The target is a cyclophilin TM1367-like domain-containing protein from Nitrososphaerota: MAGSVSRTRLLLELKGKGICECEFARHMAPLTVGTLLRTVPIEGRAHRYEDQFIYFETGITIGTEKRKTDFKRGDMTFMIASGSICIFVKDISTSTNMNPIGKVITNLELIENSTSGDVLLLRKS

The starting design is a 63-residue minibinder: MPDLRAMTKRERLAWALVNFFGMAPDEADRFAAHLLEHGDPAARRIFRRFGLAVSPSDIEDDQ

In silico complex, binder last:
Amino acid sequence: MAGSVSRTRLLLELKGKGICECEFARHMAPLTVGTLLRTVPIEGRAHRYEDQFIYFETGITIGTEKRKTDFKRGDMTFMIASGSICIFVKDISTSTNMNPIGKVITNLELIENSTSGDVLLLRKS
Amino acid sequence: MPDLRAMTKRERLAWALVNFFGMAPDEADRFAAHLLEHGDPAARRIFRRFGLAVSPSDIEDDQ
Repeated sequence: MAGSVSRTRLLLELKGKGICECEFARHMAPLTVGTLLRTVPIEGRAHRYEDQFIYFETGITIGTEKRKTDFKRGDMTFMIASGSICIFVKDISTSTNMNPIGKVITNLELIENSTSGDVLLLRKS
Repeated sequence: MPDLRAMTKRERLAWALVNFFGMAPDEADRFAAHLLEHGDPAARRIFRRFGLAVSPSDIEDDQ
């Protein structure tokens, strides 16, 4: 495939358990996506928030860039308040301030079944 | 600004989520409780960033 600078394929690894493919879309939130891509690899402990999403902290502070409130299962966002990458496990509307950044392409069920203490690693392929 | 010393840690964090991040109050309360329960560093960063600490334990690492 000819390279598009607006879309980047990445690996989201649940360390010791498996790998998901995901895709970031720069046009959704150019500053956020650009900063994340320059910062990978990014590693953090997985946290589950209710039945809504799995997230891990990045250590990055970025303000609101393109707020959305409606998300689908598999969407990936940057949550402003916690500086975290979130992976949605259901279709939901939320008031939480999120910059959309992309989506999981394969093996989302690996993330959906993650448990406390798991470590997520976002890296280039 | 509300009187921070009259508020619990959870209340201060929830207030910040509403005031600085635009969350609905009930969502902010639930997320604040979640962050504190799991010892998430985001709570300490929010307290530090917005001057919401009333004691050192609000911003110190829990080593």

The site spans target strands carrying Y49, Y55, E57 and M79, a helical stretch from I80 to S82, and loops bearing E50 and S95. The binder meets it with three helices and their connecting loops. All structures and outcomes here are computed by structure prediction, and none is measured in an assay.

Replacements are always in the binder. Each design is built on and compared with the current lead, initially the starting design.

## Design 1

What follows from F to N at position 21, E to K at 27 and H to L at 34? F21 packs against target I80 and A81, E27 hydrogen-bonds to target T94 and S95, and H34 rests on target Y49 and Y55, hydrogen-bonding to the latter.

Prediction: A large loss, with no reliable bound structure. Shrinking a hydrophobic contact or reversing a charge could each contribute. The starting design stays.

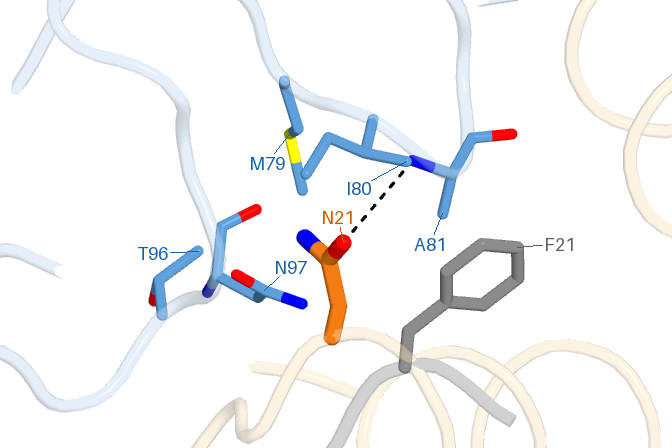
F to N at position 21 near target I80 and A81, with the old side chain gray, the new one orange and target residues blue. Here and below, any dashes link polar atoms that lie close in one sampled model; a bond that most other predictions lack is treated as absent in the text.

## Design 2

How does the binder fare with F to T at position 31 and R to K at 45? F31, in helix 2, packs against target Y49 and M79. R45, in helix 3, forms a salt bridge with target E57.

Prediction: Affinity is expected to fall sharply, and no dependable pose emerges. Lysine keeps the charge, so the missing aromatic ring is the likelier cause. Neither replacement is kept.

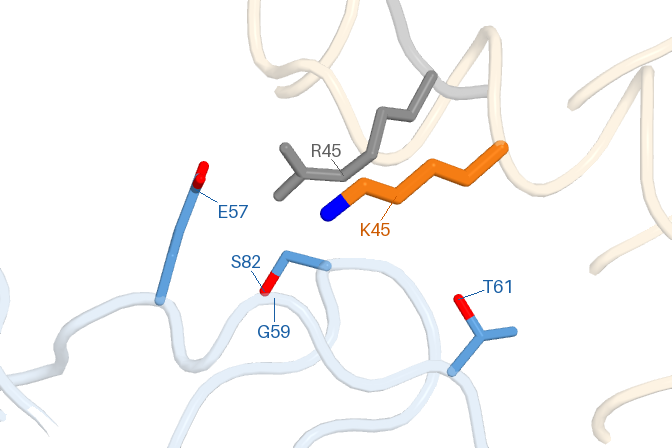
R to K at position 45 near target E57 and S82.

## Design 3

What comes of F to K at position 20, D to Q at 40 and I to L at 46? F20 has no steady target contact. Loop residue D40 hydrogen-bonds to target Y55 and lies near target E57, while I46 grazes target A81.

Prediction: A gain, making this the current lead. L46 packs against A81, while K20 and Q40 make no lasting contact. Removing a negative charge beside E57 may help, as may the added packing.

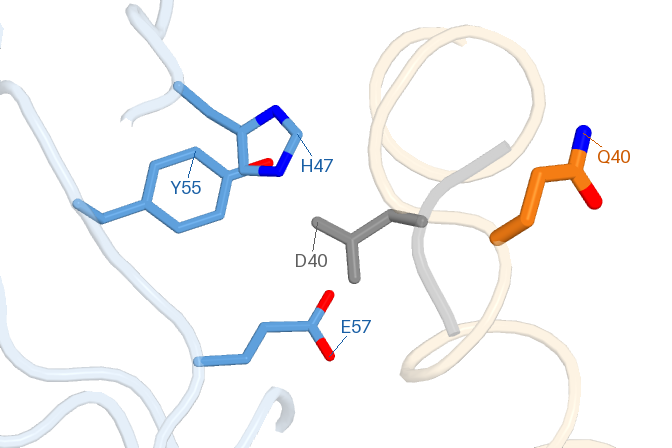
D to Q at position 40 near target H47, Y55 and E57.

## Design 4

What about L to K at position 17 and E to A at 27? L17, in helix 1, brushes target A81. E27 packs against and hydrogen-bonds to target S95.

Prediction: The pair is predicted to impair binding severely, leaving no trustworthy pose. Lysine may put a charge in a hydrophobic setting, and alanine has no side-chain hydrogen bonds to offer. The lead stands.

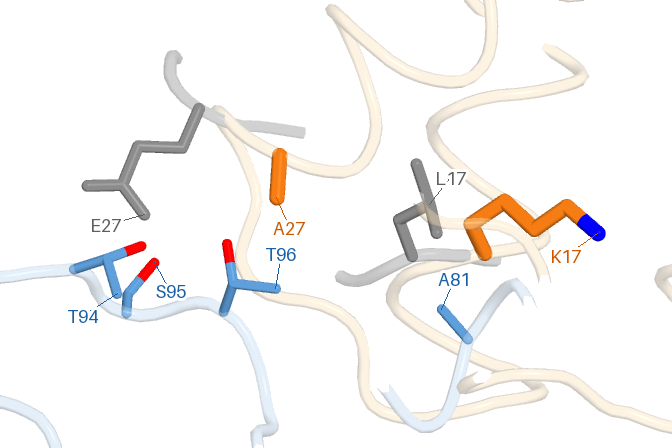
An overlay of E to A at position 27 and L to K at 17 near target A81, S95 and T96.

## Design 5

What is the effect of L to M at position 35 and R to H at 45? L35 lightly touches target Y55. R45 pairs with target E57 and hydrogen-bonds to the backbone of target S82.

Prediction: Predicted affinity holds about level, so the lead stays. Neither new residue keeps a steady contact, though binder Q40 gains a hydrogen bond to Y55. The salt bridge appears dispensable in this setting.

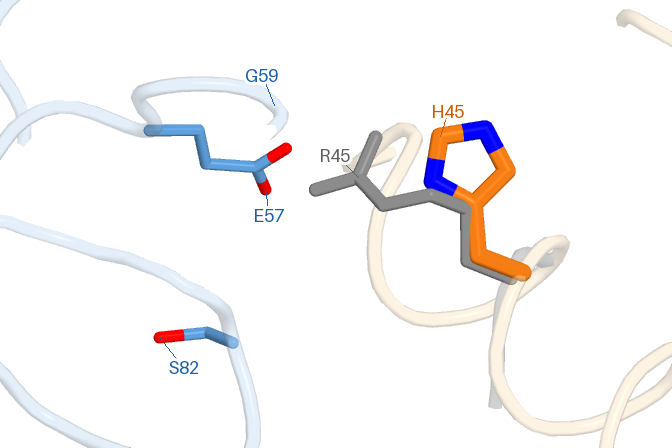
R to H at position 45 near target E57 and S82.

## Design 6

What happens with F to I at position 31 and H to W at 34? F31 packs against target Y49 and M79 and makes a backbone hydrogen bond to Y49. H34 lies against target Y49 and Y55.

Prediction: Predicted affinity decreases steeply, and the binder cannot be placed reliably. Branched isoleucine may cover less surface than a flat ring, and tryptophan may crowd the tyrosines. Both are dropped.

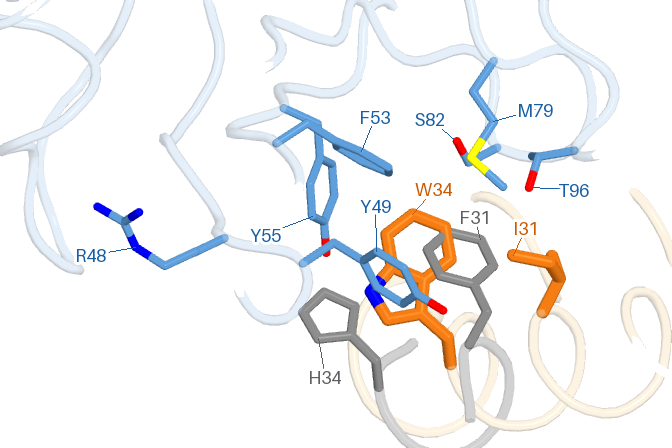
H to W at position 34 and F to I at 31 near target Y49, Y55 and M79.

## Design 7

Where do R to Q at position 30 and A to M at 42 take the design? R30 forms a salt bridge with target E50. A42 packs against target S82, and its backbone hydrogen-bonds to target E57.

Prediction: To a large loss, so the lead stays. Q30 hydrogen-bonds to E50 without pairing charges. M42 packs against target Y55, E57 and S82 but loses the backbone bond, perhaps because its bulk displaces the helix.

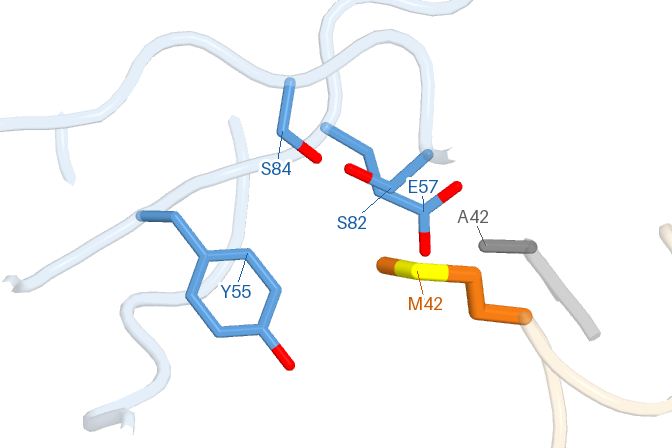
A to M at position 42 near target Y55, E57 and S82.

## Design 8

What results from H to L at position 34 and H to S at 38? H34 packs against target Y49 and Y55 and hydrogen-bonds to Y55. H38 just reaches target H47.

Prediction: Little change is expected, and the lead remains. L34 covers both tyrosines, S38 still grazes H47, and binder F31 and Q40 pick up contacts with Y55. Packing seems to matter more at position 34 than the hydrogen bond, suggesting that design 1 suffers from its other replacements.

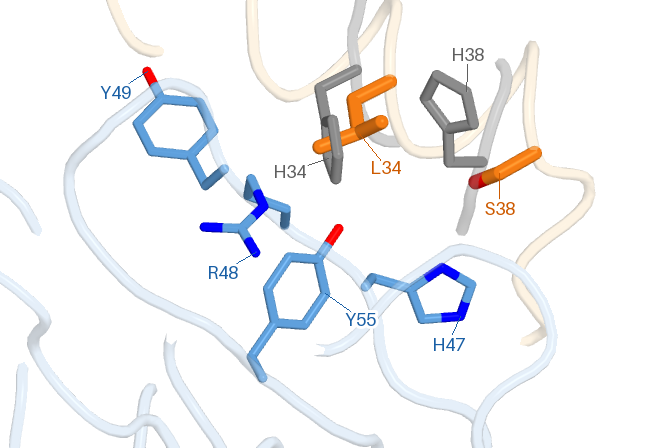
H to L at position 34 and H to S at 38 near target H47, Y49 and Y55.

## Design 9

What do A to R at position 33 and G to R at 39 bring? Neither A33, in helix 2, nor G39, in the following loop, contacts the target steadily.

Prediction: The pair is expected to enhance affinity, and this becomes the current lead. Neither arginine makes a steady contact, although binder Q40 now hydrogen-bonds to target Y55 and binder E27 packs against target T94. Any effect is probably indirect, perhaps through loop shape or overall charge.

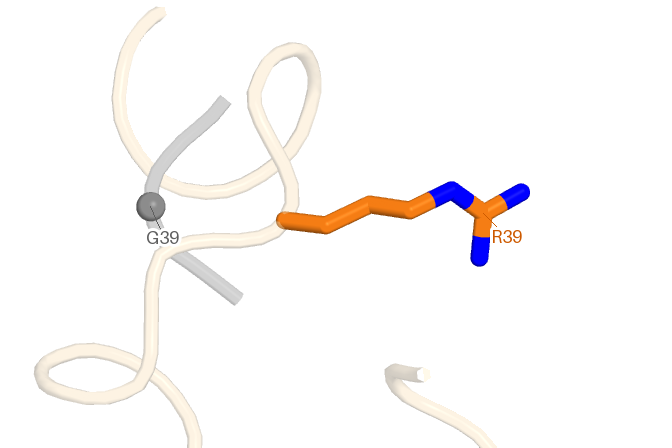
An overlay of G to R at position 39, with no target residue close enough to draw.

## Design 10

How do F to W at position 21 and P to Y at 41 play out? F21 sits against target I80 and A81. P41, early in helix 3, packs against target E57.

Prediction: A large predicted loss leaves the lead in place. W21 keeps A81 but loses I80, and Y41 has no steady contact. Binder R39 gains a salt bridge to E57, while Q40 lets go of target H47. The larger rings may shift the fit.

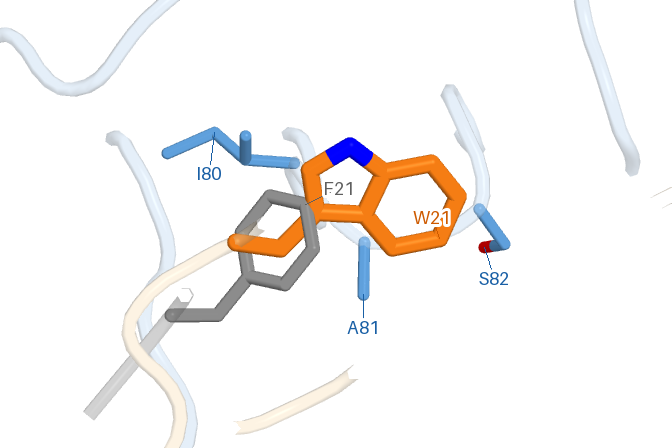
F to W at position 21 near target I80, A81 and S82.

## Design 11

What changes with H to N at position 38 and A to S at 42? H38 has no steady contact in this lead. A42 touches target S82 and makes a backbone hydrogen bond to target E57.

Prediction: Predicted affinity increases, and both replacements enter the current lead. S42 keeps alanine's contacts and adds a side-chain hydrogen bond to E57. N38 grazes target H47, and binder Q40 packs against target Y55 and E57. A small hydroxyl plausibly suits the carboxylate, though serine's share is not isolated.

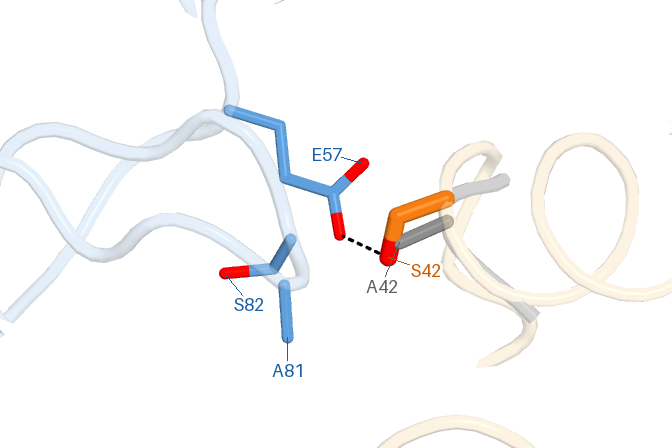
A to S at position 42 near target E57, A81 and S82.

## Design 12

What about F to M at position 21, M to L at 23 and H to M at 34? F21 packs against target I80 and A81, loop residue M23 against target T96, and H34 against target Y49 and Y55.

Prediction: These are expected to reduce affinity greatly and are discarded. M21 and M34 keep the same packing partners, though the hydrogen bond to Y55 goes, and L23 only skims target S95 and T96. Flexible methionines may fit less snugly than rings.

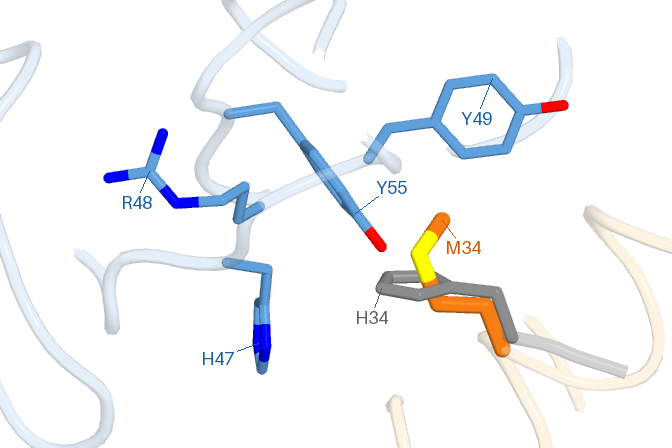
H to M at position 34 near target Y49 and Y55.

## Design 13

What follows from A to E at position 24 and E to Y at 27? The backbone of A24 hydrogen-bonds to target S95. E27 now hydrogen-bonds to target Y49, close to negatively charged target E50.

Prediction: Predicted binding is essentially unchanged, as is the lead. E24 keeps a backbone bond to S95. Y27 packs against target Y49, S95 and T96 and hydrogen-bonds to target Q52, so position 27 apparently need not be acidic.

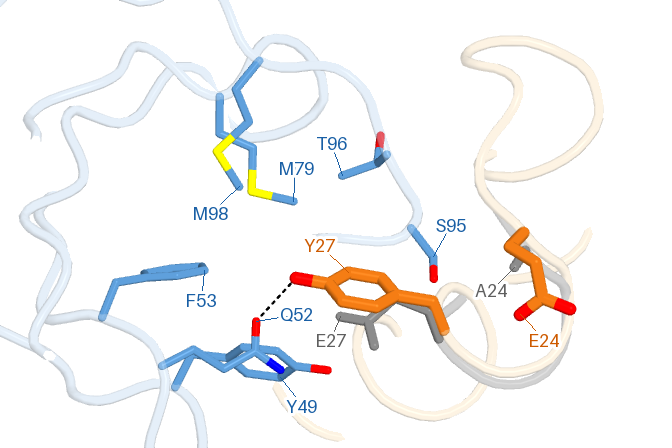
E to Y at position 27 and A to E at 24 near target Y49, Q52 and S95.

## Design 14

What comes of L to V at position 17, R to Y at 30 and R to V at 49? Binder L17 and R49 graze target A81 and T61, respectively. R30 pairs with target E50.

Prediction: A large loss, and nothing carries forward. Neither valine holds a contact. Y30 packs against target Y49 and E50 but cannot form a salt bridge, and binder R45 loses its own with target E57. Lost charge pairing may contribute.

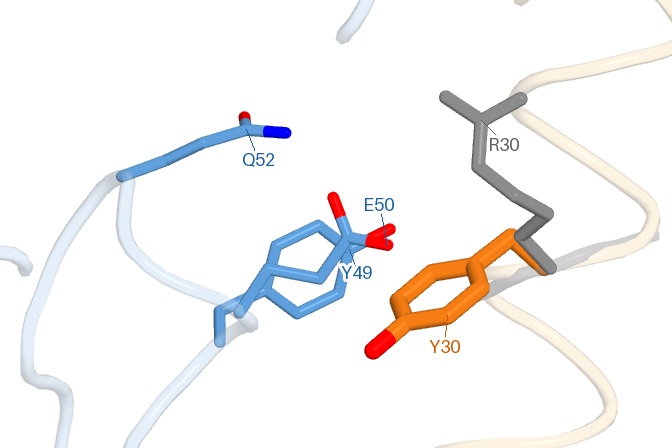
R to Y at position 30 near target Y49, E50 and Q52.

## Design 15

How does the binder fare with N to S at position 38 and R to N at 45? N38 brushes target H47, and R45 forms a salt bridge with target E57.

Prediction: The pair is predicted to impair binding, so the lead stays. S38 grazes target H47 and Y55, while N45 has no steady contact. The missing bridge is an incomplete explanation, since design 5 loses it without a predicted cost.

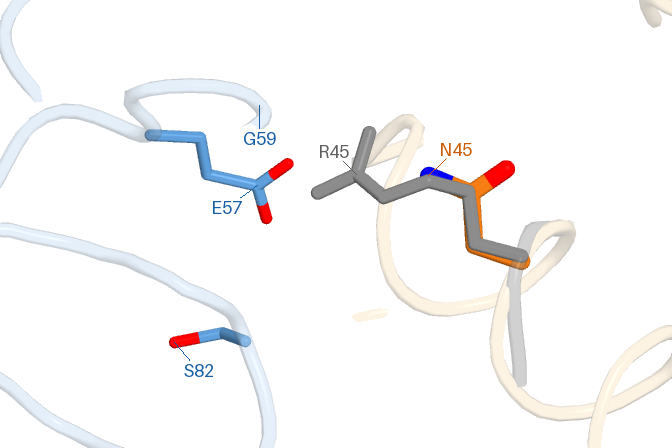
R to N at position 45 near target E57 and S82.

## Design 16

What is the effect of P to A at position 41 and S to T at 42? P41 now only grazes target E57. S42 hydrogen-bonds to E57 and packs against target S82.

Prediction: Predicted affinity decreases, and neither is retained. A41 still grazes E57, and T42 keeps serine's bonds and adds one to the S82 backbone. However, binder F31 and Q40 lose packing. The extra methyl or the absence of proline's rigidity may disturb these neighbors.

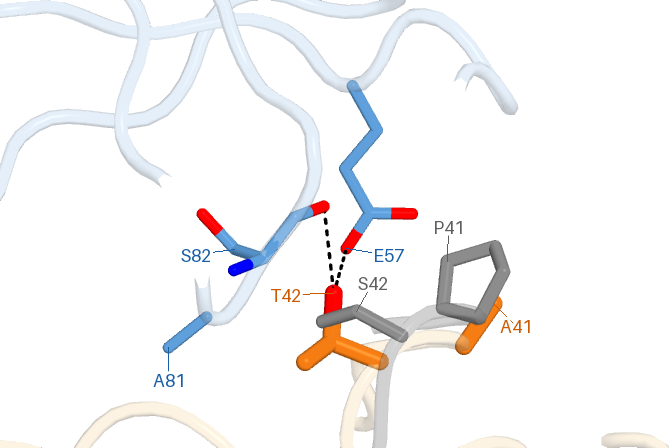
S to T at position 42 and P to A at 41 near target E57 and S82.

## Design 17

What happens with A to K at position 6, T to S at 8 and Q to P at 40? A6 and T8 have no steady contacts. Q40 packs against target H47, Y55 and E57 and hydrogen-bonds to H47.

Prediction: A steep drop in affinity is expected, and the lead stands. K6 and S8 stay off the interface. P40 loses the hydrogen bond and the Y55 contact, and may also constrain the loop, making it the likeliest cause.

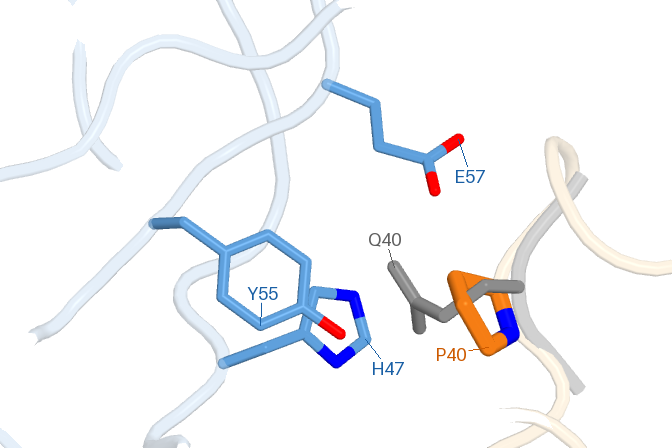
Q to P at position 40 near target H47, Y55 and E57.

## Design 18

What results from R to E at position 33 and I to V at 59? Neither binder residue touches the target steadily.

Prediction: No appreciable change, so the lead remains. The new residues also lack steady contacts. Tolerance of this charge reversal suggests that design 9's predicted gain does not depend on a positive charge at 33.

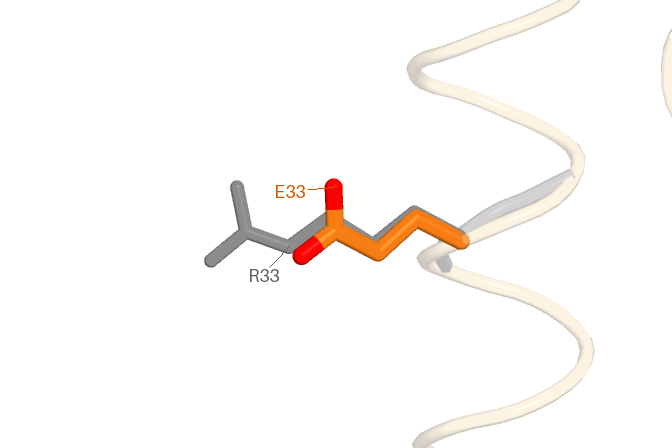
R to E at position 33, with no target residue close enough to draw.

## Design 19

What do F to T at position 21 and R to Y at 30 bring? F21 packs against target I80 and A81, and R30 pairs with target E50.

Prediction: A large predicted loss, with no credible bound structure. Giving up both hydrophobic cover and a salt bridge probably leaves too little support. Both are dropped.

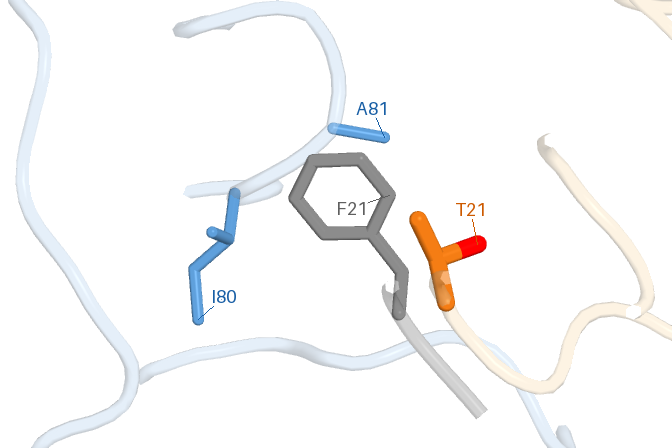
F to T at position 21 near target I80 and A81.

## What the target favors

The best overall is design 11, which combines the replacements from designs 3, 9 and 11: MPDLRAMTKRERLAWALVNKFGMAPDEADRFARHLLENRQPSARRLFRRFGLAVSPSDIEDDQ

Its modelled interface is confident, and it is predicted to bind far better than the start.

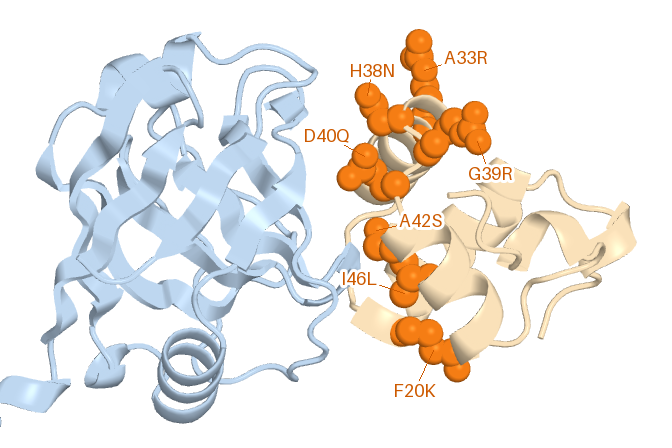
The final complex, with the target pale blue, the binder pale orange and side chains that differ from the start as orange spheres.

Because replacements come in groups, preferences at single positions are inferences. The predictions favor binder F21 against target I80 and A81, F31 against target Y49 and M79, and R30 opposite target E50. Every design replacing one of these shows a large predicted loss.

Around target H47, Y55 and E57, they favor neutral, polar glutamine at binder position 40 and a small residue at 42, preferably serine. Binder position 34 takes histidine or leucine against the target tyrosines, and position 27 takes a long hydrogen-bonding side chain such as glutamate or tyrosine. Binder M23 and the backbone at 24 hold the target's S95–T96 loop, while R45 offers a salt bridge to target E57 that is sometimes dispensable.

The predictions argue against resizing either phenylalanine, removing the charge at 30, adding bulk at 42 or placing proline at 40.